# A minibinder against a staphylococcal tubby-like domain

The target was a tubby C-terminal domain-like protein from Staphylococcus. Its binding site combined strand residues, aromatic-rich loops and the end of the chain.

Target sequence: MAYFNNEQRLVFKGRRKFPFITKKYIVNYFESEPRVTHDITIHQKLFPEKTDYPYFYFNDDCYTLRYDFFEWSTIVNEDTGSTIASWKLIREPNKQVYFELLDPTMAQHQLLFLGIFNTIFEY

Starting 81-residue minibinder: ENYLSKLPISKDDFAELERLFDEGKLDAAKALSERVVKELAASNGLSNYSIDVSNAMFKKGSNGSLMIKTDKGIFAFRPKQ

The binder's N-terminal segment initially hydrogen-bonded along the target, its second helix leaned on target F47, and its later strands covered target Y67, F69 and F70. All structures and binding outcomes here were computed, not measured.

## Round 1: Y49D and S62T

Carrying Y49D and S62T, the binder was predicted to bind far worse than the starting design, with no reliable pose. Binder Y49 had rested against target F47 and P48, while S62 had met target R91 and Y123. Replacing a ring with a short carboxylate plausibly removed nonpolar contact, although either mutation could have been responsible.

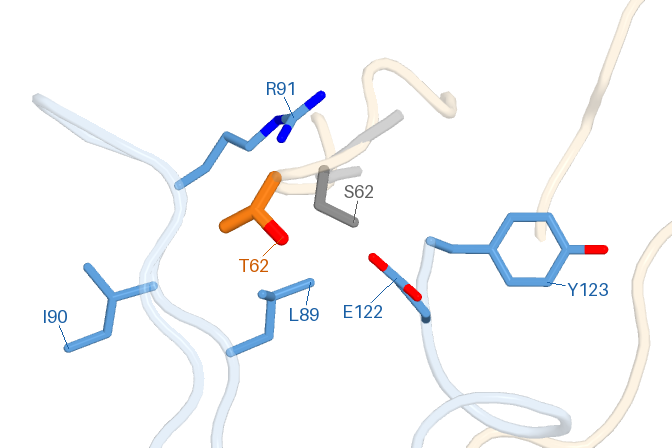
S62T laid onto the earlier pose near target R91 and Y123, with the old side chain gray, the new one orange and target residues blue. Dashes in these pictures mark polar contacts in a single prediction; some don't hold up in repeat predictions, and the text doesn't count them.

## Round 2: D71E and F75I

Modeling suggested that, upon D71E and F75I, the binder lost affinity. Loop position 71 only grazed target K50 with either acid. In the fourth strand, F75 had lain against target P48, whereas isoleucine made no lasting contact. Aromatic rings pack well against proline, so F75I seemed the likelier cause.

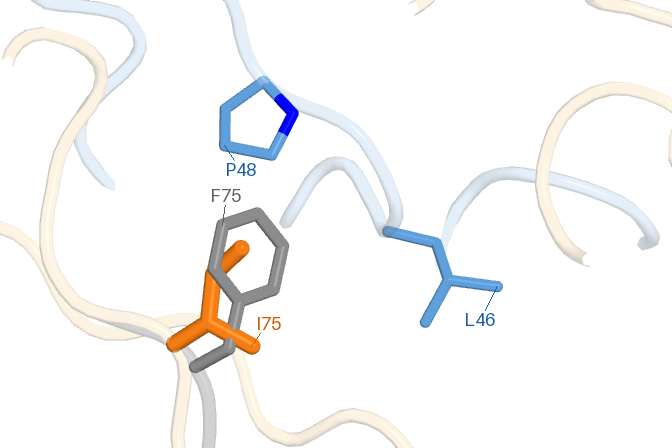
F75I beside target L46 and P48.

## Round 3: L4S, L46I, Y49S and F75E

Put simply, L4S, L46I, Y49S and F75E were expected to make the binder stick far less tightly, and its placement became uncertain. Binder L4 had nestled against target Y67, F121 and Y123, and the other three residues against target F47 or P48. Turning several of these contacts polar probably stripped away too much hydrophobic surface.

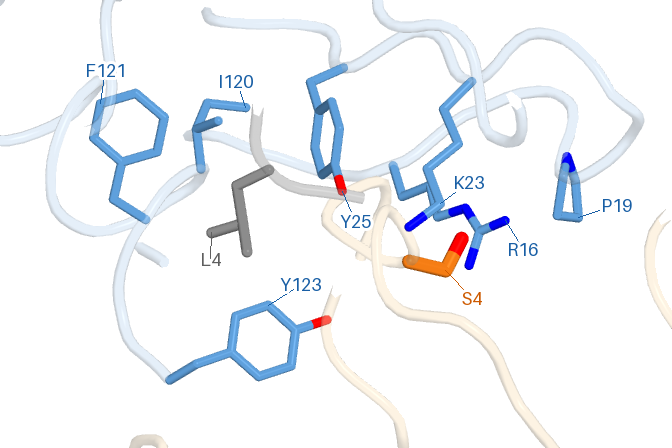
L4S superimposed on the earlier pose, near target I120, F121 and Y123.

## Round 4: L4M and L7F

Within the binder's first strand, L4M and L7F decreased predicted affinity. Both new side chains kept their predecessors' packing partners, but position 4 lost its backbone hydrogen bond to target Q44, and binder Y3 lost contact with target K45 and P48. The altered shapes may have unsettled the segment. The starting design remained the current lead.

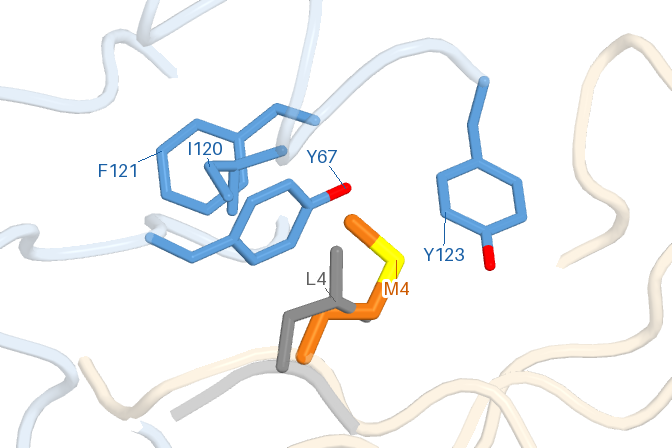
L4M among target Y67, I120, F121 and Y123.

## Round 5: Y3S

With Y3S, the binder was predicted to bind better, and it became the current lead. Tyrosine in this N-terminal loop had reached broadly, including to target Q44, K45, D52 and P54; serine touched only P48 and Y53. However, binder N2 gained a hydrogen bond to target Y67, S5 reached target P48, and G61 bonded to target R91. A smaller residue perhaps let its neighbors settle more closely.

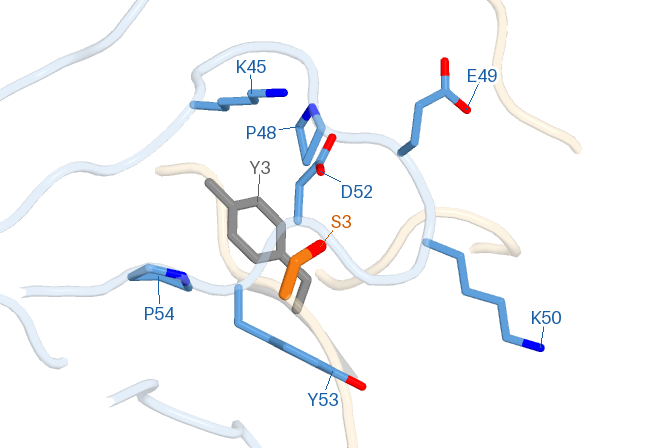
Y3S near target P48, D52 and Y53.

## Round 6: K69R

Modeling indicated that the binder retained about the same affinity upon K69R. In the third strand, both residues lay against target F69, as their long aliphatic stems allow. A new hydrogen bond from binder S62 to target E122 brought no evident benefit, and lysine stayed.

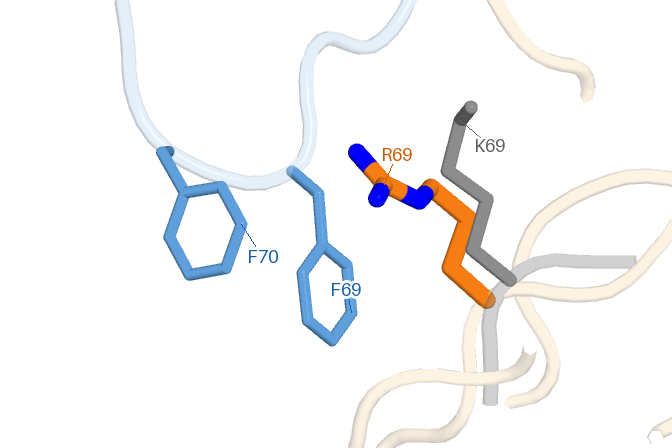
K69R beside target F69 and F70.

## Round 7: L4S, S5L, S43Q and I68Y

Together, L4S, S5L, S43Q and I68Y made the binder stick much less tightly in the prediction, which gave no dependable pose. Binder S43 and I68 had contributed little direct contact. Likelier liabilities were the loss of leucine at position 4 and of the S5 hydroxyl, which had bonded to the backbone of target L46.

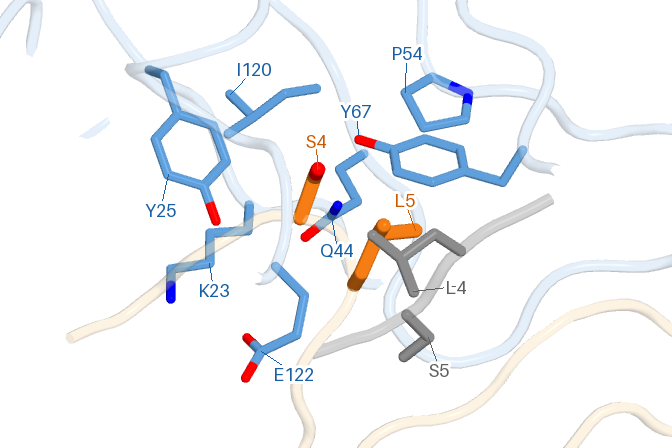
L4S and S5L overlaid on the earlier pose, near target Q44, Y67 and I120.

## Round 8: K6E and K69R

The K6E and K69R changes did not appreciably alter computed affinity, and neither was kept. In the first strand, K6 had hydrogen-bonded to the backbone of target I120; glutamate instead formed a salt bridge with target K23 and touched Y123. R69 again lay on target F69. Since K69R alone had been neutral, the charge reversal apparently traded one polar interaction for another of similar worth.

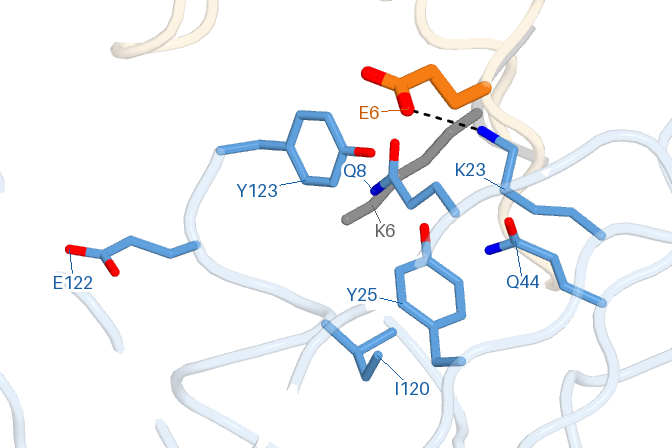
K6E near target K23, I120 and Y123.

## Round 9: S3R, S5F, K69M and A76Y

Bearing S3R, S5F, K69M and A76Y, the binder was expected to bind far worse than the current lead and could not be placed confidently. Both serines had sat against target P48, where bulky replacements may have crowded the interface. K69M changed a contact with target F69, and A76Y enlarged a residue with no stable target partner. Their separate effects remained unknown.

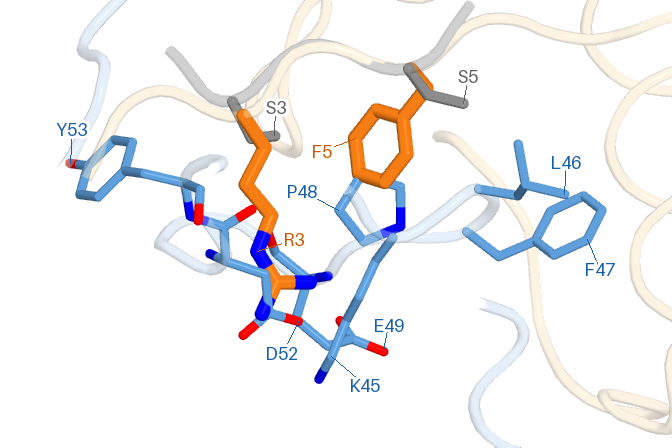
S3R and S5F laid onto the earlier pose, around target L46, P48 and Y53.

## Round 10: S3M

Upon S3M, the modeled binder lost a great deal of affinity. Methionine kept the contacts with target P48 and Y53 and added D52, but the hydrogen bonds from binder N2 and G61 that had arrived with serine disappeared. As with tyrosine, a larger side chain seemed to gain contacts at other residues' expense.

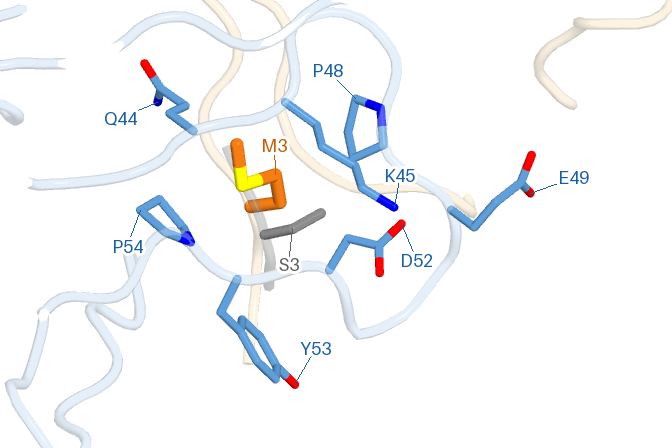
S3M beside target P48, D52 and Y53.

## Round 11: G45R

G45R was predicted to make the binder stick far less tightly, leaving no trustworthy pose. This glycine, just after the second helix, had no lasting target contact, so contacts did not explain the result. The turn may have needed glycine's backbone freedom, or arginine may have been repelled by nearby target R16 and K17.

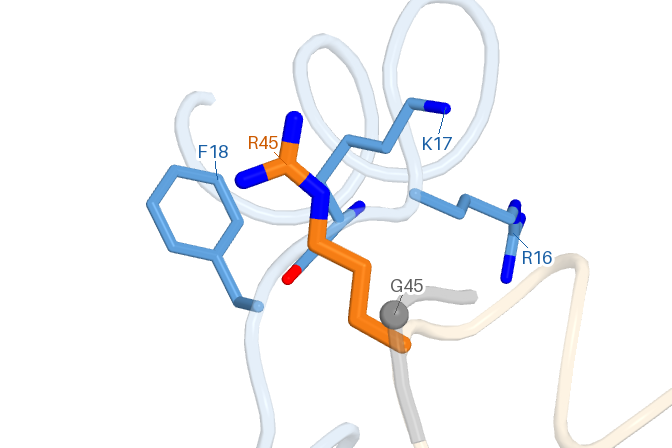
G45R superimposed on the earlier pose, near target R16, K17 and F18.

## Round 12: L7M and N44Y

The L7M and N44Y changes increased the binder's predicted affinity, and both entered the current lead. M7 kept leucine's contacts with target L46 and F47. At the end of the second helix, N44 had touched target I21 and F47; tyrosine lay against F20, L46 and F47. A ring plausibly suited this hydrophobic patch better than an amide, although neither mutation was tried alone.

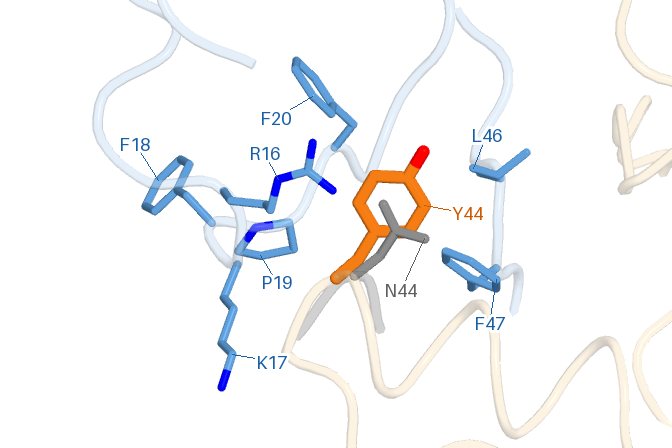
N44Y beside target F20, L46 and F47.

## Round 13: L26I and S62W

Carrying L26I and S62W, the binder was computed to bind far worse, with its position in doubt. Helical L26 had no regular target contact, whereas the loop residue S62 had touched target L89 and paired backbones with Y123. Tryptophan may have been too large there, though a beta-branched isoleucine could also have disturbed the helix.

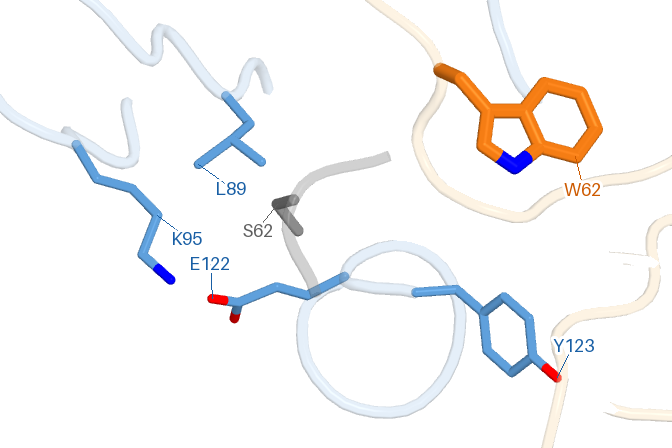
S62W overlaid on the earlier pose, near target L89, E122 and Y123.

## Round 14: E1Q, K6F, Y44F and N63D

Modeling suggested a loss of affinity upon E1Q, K6F, Y44F and N63D. Q1 gave up the salt bridge with target R66, and D63 the hydrogen bond to the backbone of target E122. F6 packed against target I120 and F121 but lost lysine's bonds to K23 and T119, while F44 still covered target L46 and F47. The forfeited polar contacts probably outweighed the new packing.

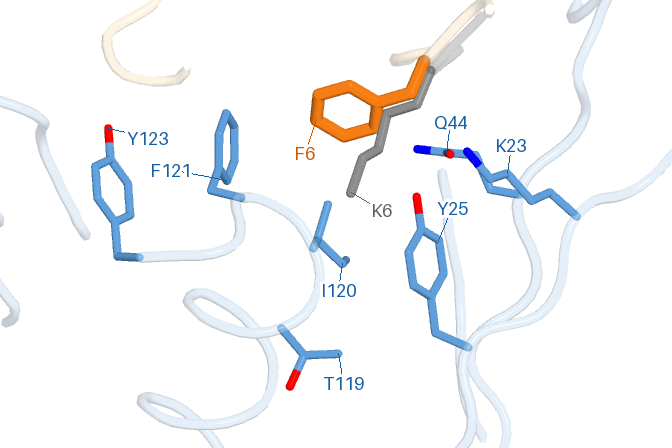
K6F among target K23, Y25, I120 and F121.

## Round 15: K6N, P8S, F58L and K60R

In combination, K6N, P8S, F58L and K60R were expected to make the binder stick more tightly, and all were adopted. N6 kept the backbone bond to target K23 and added hydrogen bonds to Q44, Y25 and I120, while losing one to T119. S8 bonded to target Y123, which proline had only brushed. Positions 58 and 60 remained marginal to the interface, so the first strand's richer bonding was the likeliest explanation.

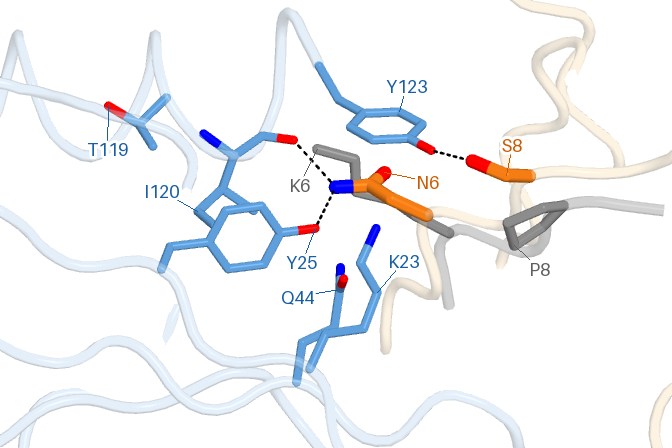
K6N and P8S near target K23, Y25, Q44 and Y123.

## Round 16: Y49H

The Y49H change sharply decreased predicted affinity. Histidine in this binder loop still touched target F47 but lost both the packing on target P48 and the hydrogen bond to its backbone. Tyrosine's longer ring and terminal hydroxyl apparently served both purposes, consistent with the poor showing of variants containing aspartate or serine here.

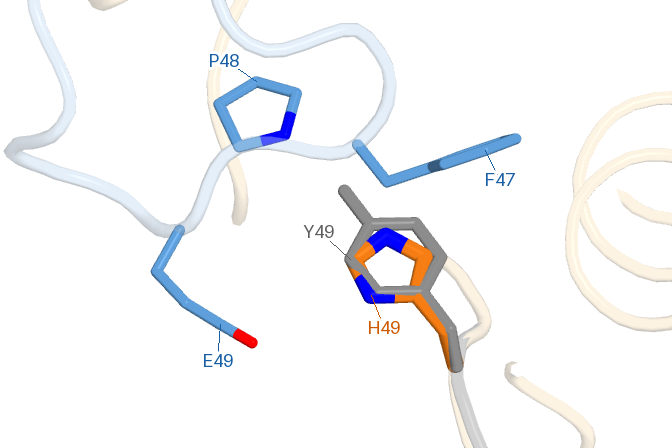
Y49H beside target F47 and P48.

## What the target favored

The best design came from round 15 and carried Y3S, K6N, L7M, P8S, N44Y, F58L and K60R. It had a confidently modeled interface and was predicted to bind far better than the starting design.

Final sequence: ENSLSNMSISKDDFAELERLFDEGKLDAAKALSERVVKELAASYGLSNYSIDVSNAMLKRGSNGSLMIKTDKGIFAFRPKQ

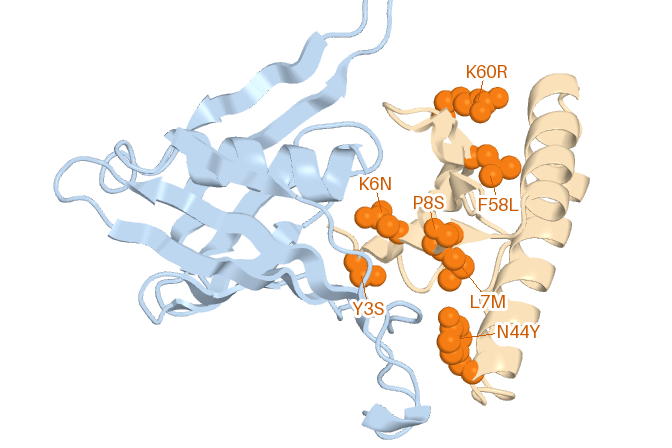
The final complex, with the target pale blue, the binder pale orange and the mutated side chains as orange spheres.

The predictions favored a hydrophobic cover over target L46, F47 and P48, supplied by binder M7, L40, A41, Y44, L46, Y49 and F75, with tyrosine at 49 particularly well supported. Binder M57, M67 and I74 provided further nonpolar contact around target Y67, F69 and F70, where lysine and arginine served equally at position 69.

Along the N-terminal segment, they favored a small serine at 3, leucine at 4, and hydrogen-bonding side chains at 5, 6 and 8. The best design also kept salt bridges from binder E1 to target R66 and from binder K72 to target E49.

The clearest things to avoid were bulk at binder position 3, arginine in place of G45, and histidine in place of Y49. More tentatively, since these mutations came only in combinations, the predictions discouraged replacing L4 or F75 and enlarging S5 or S62.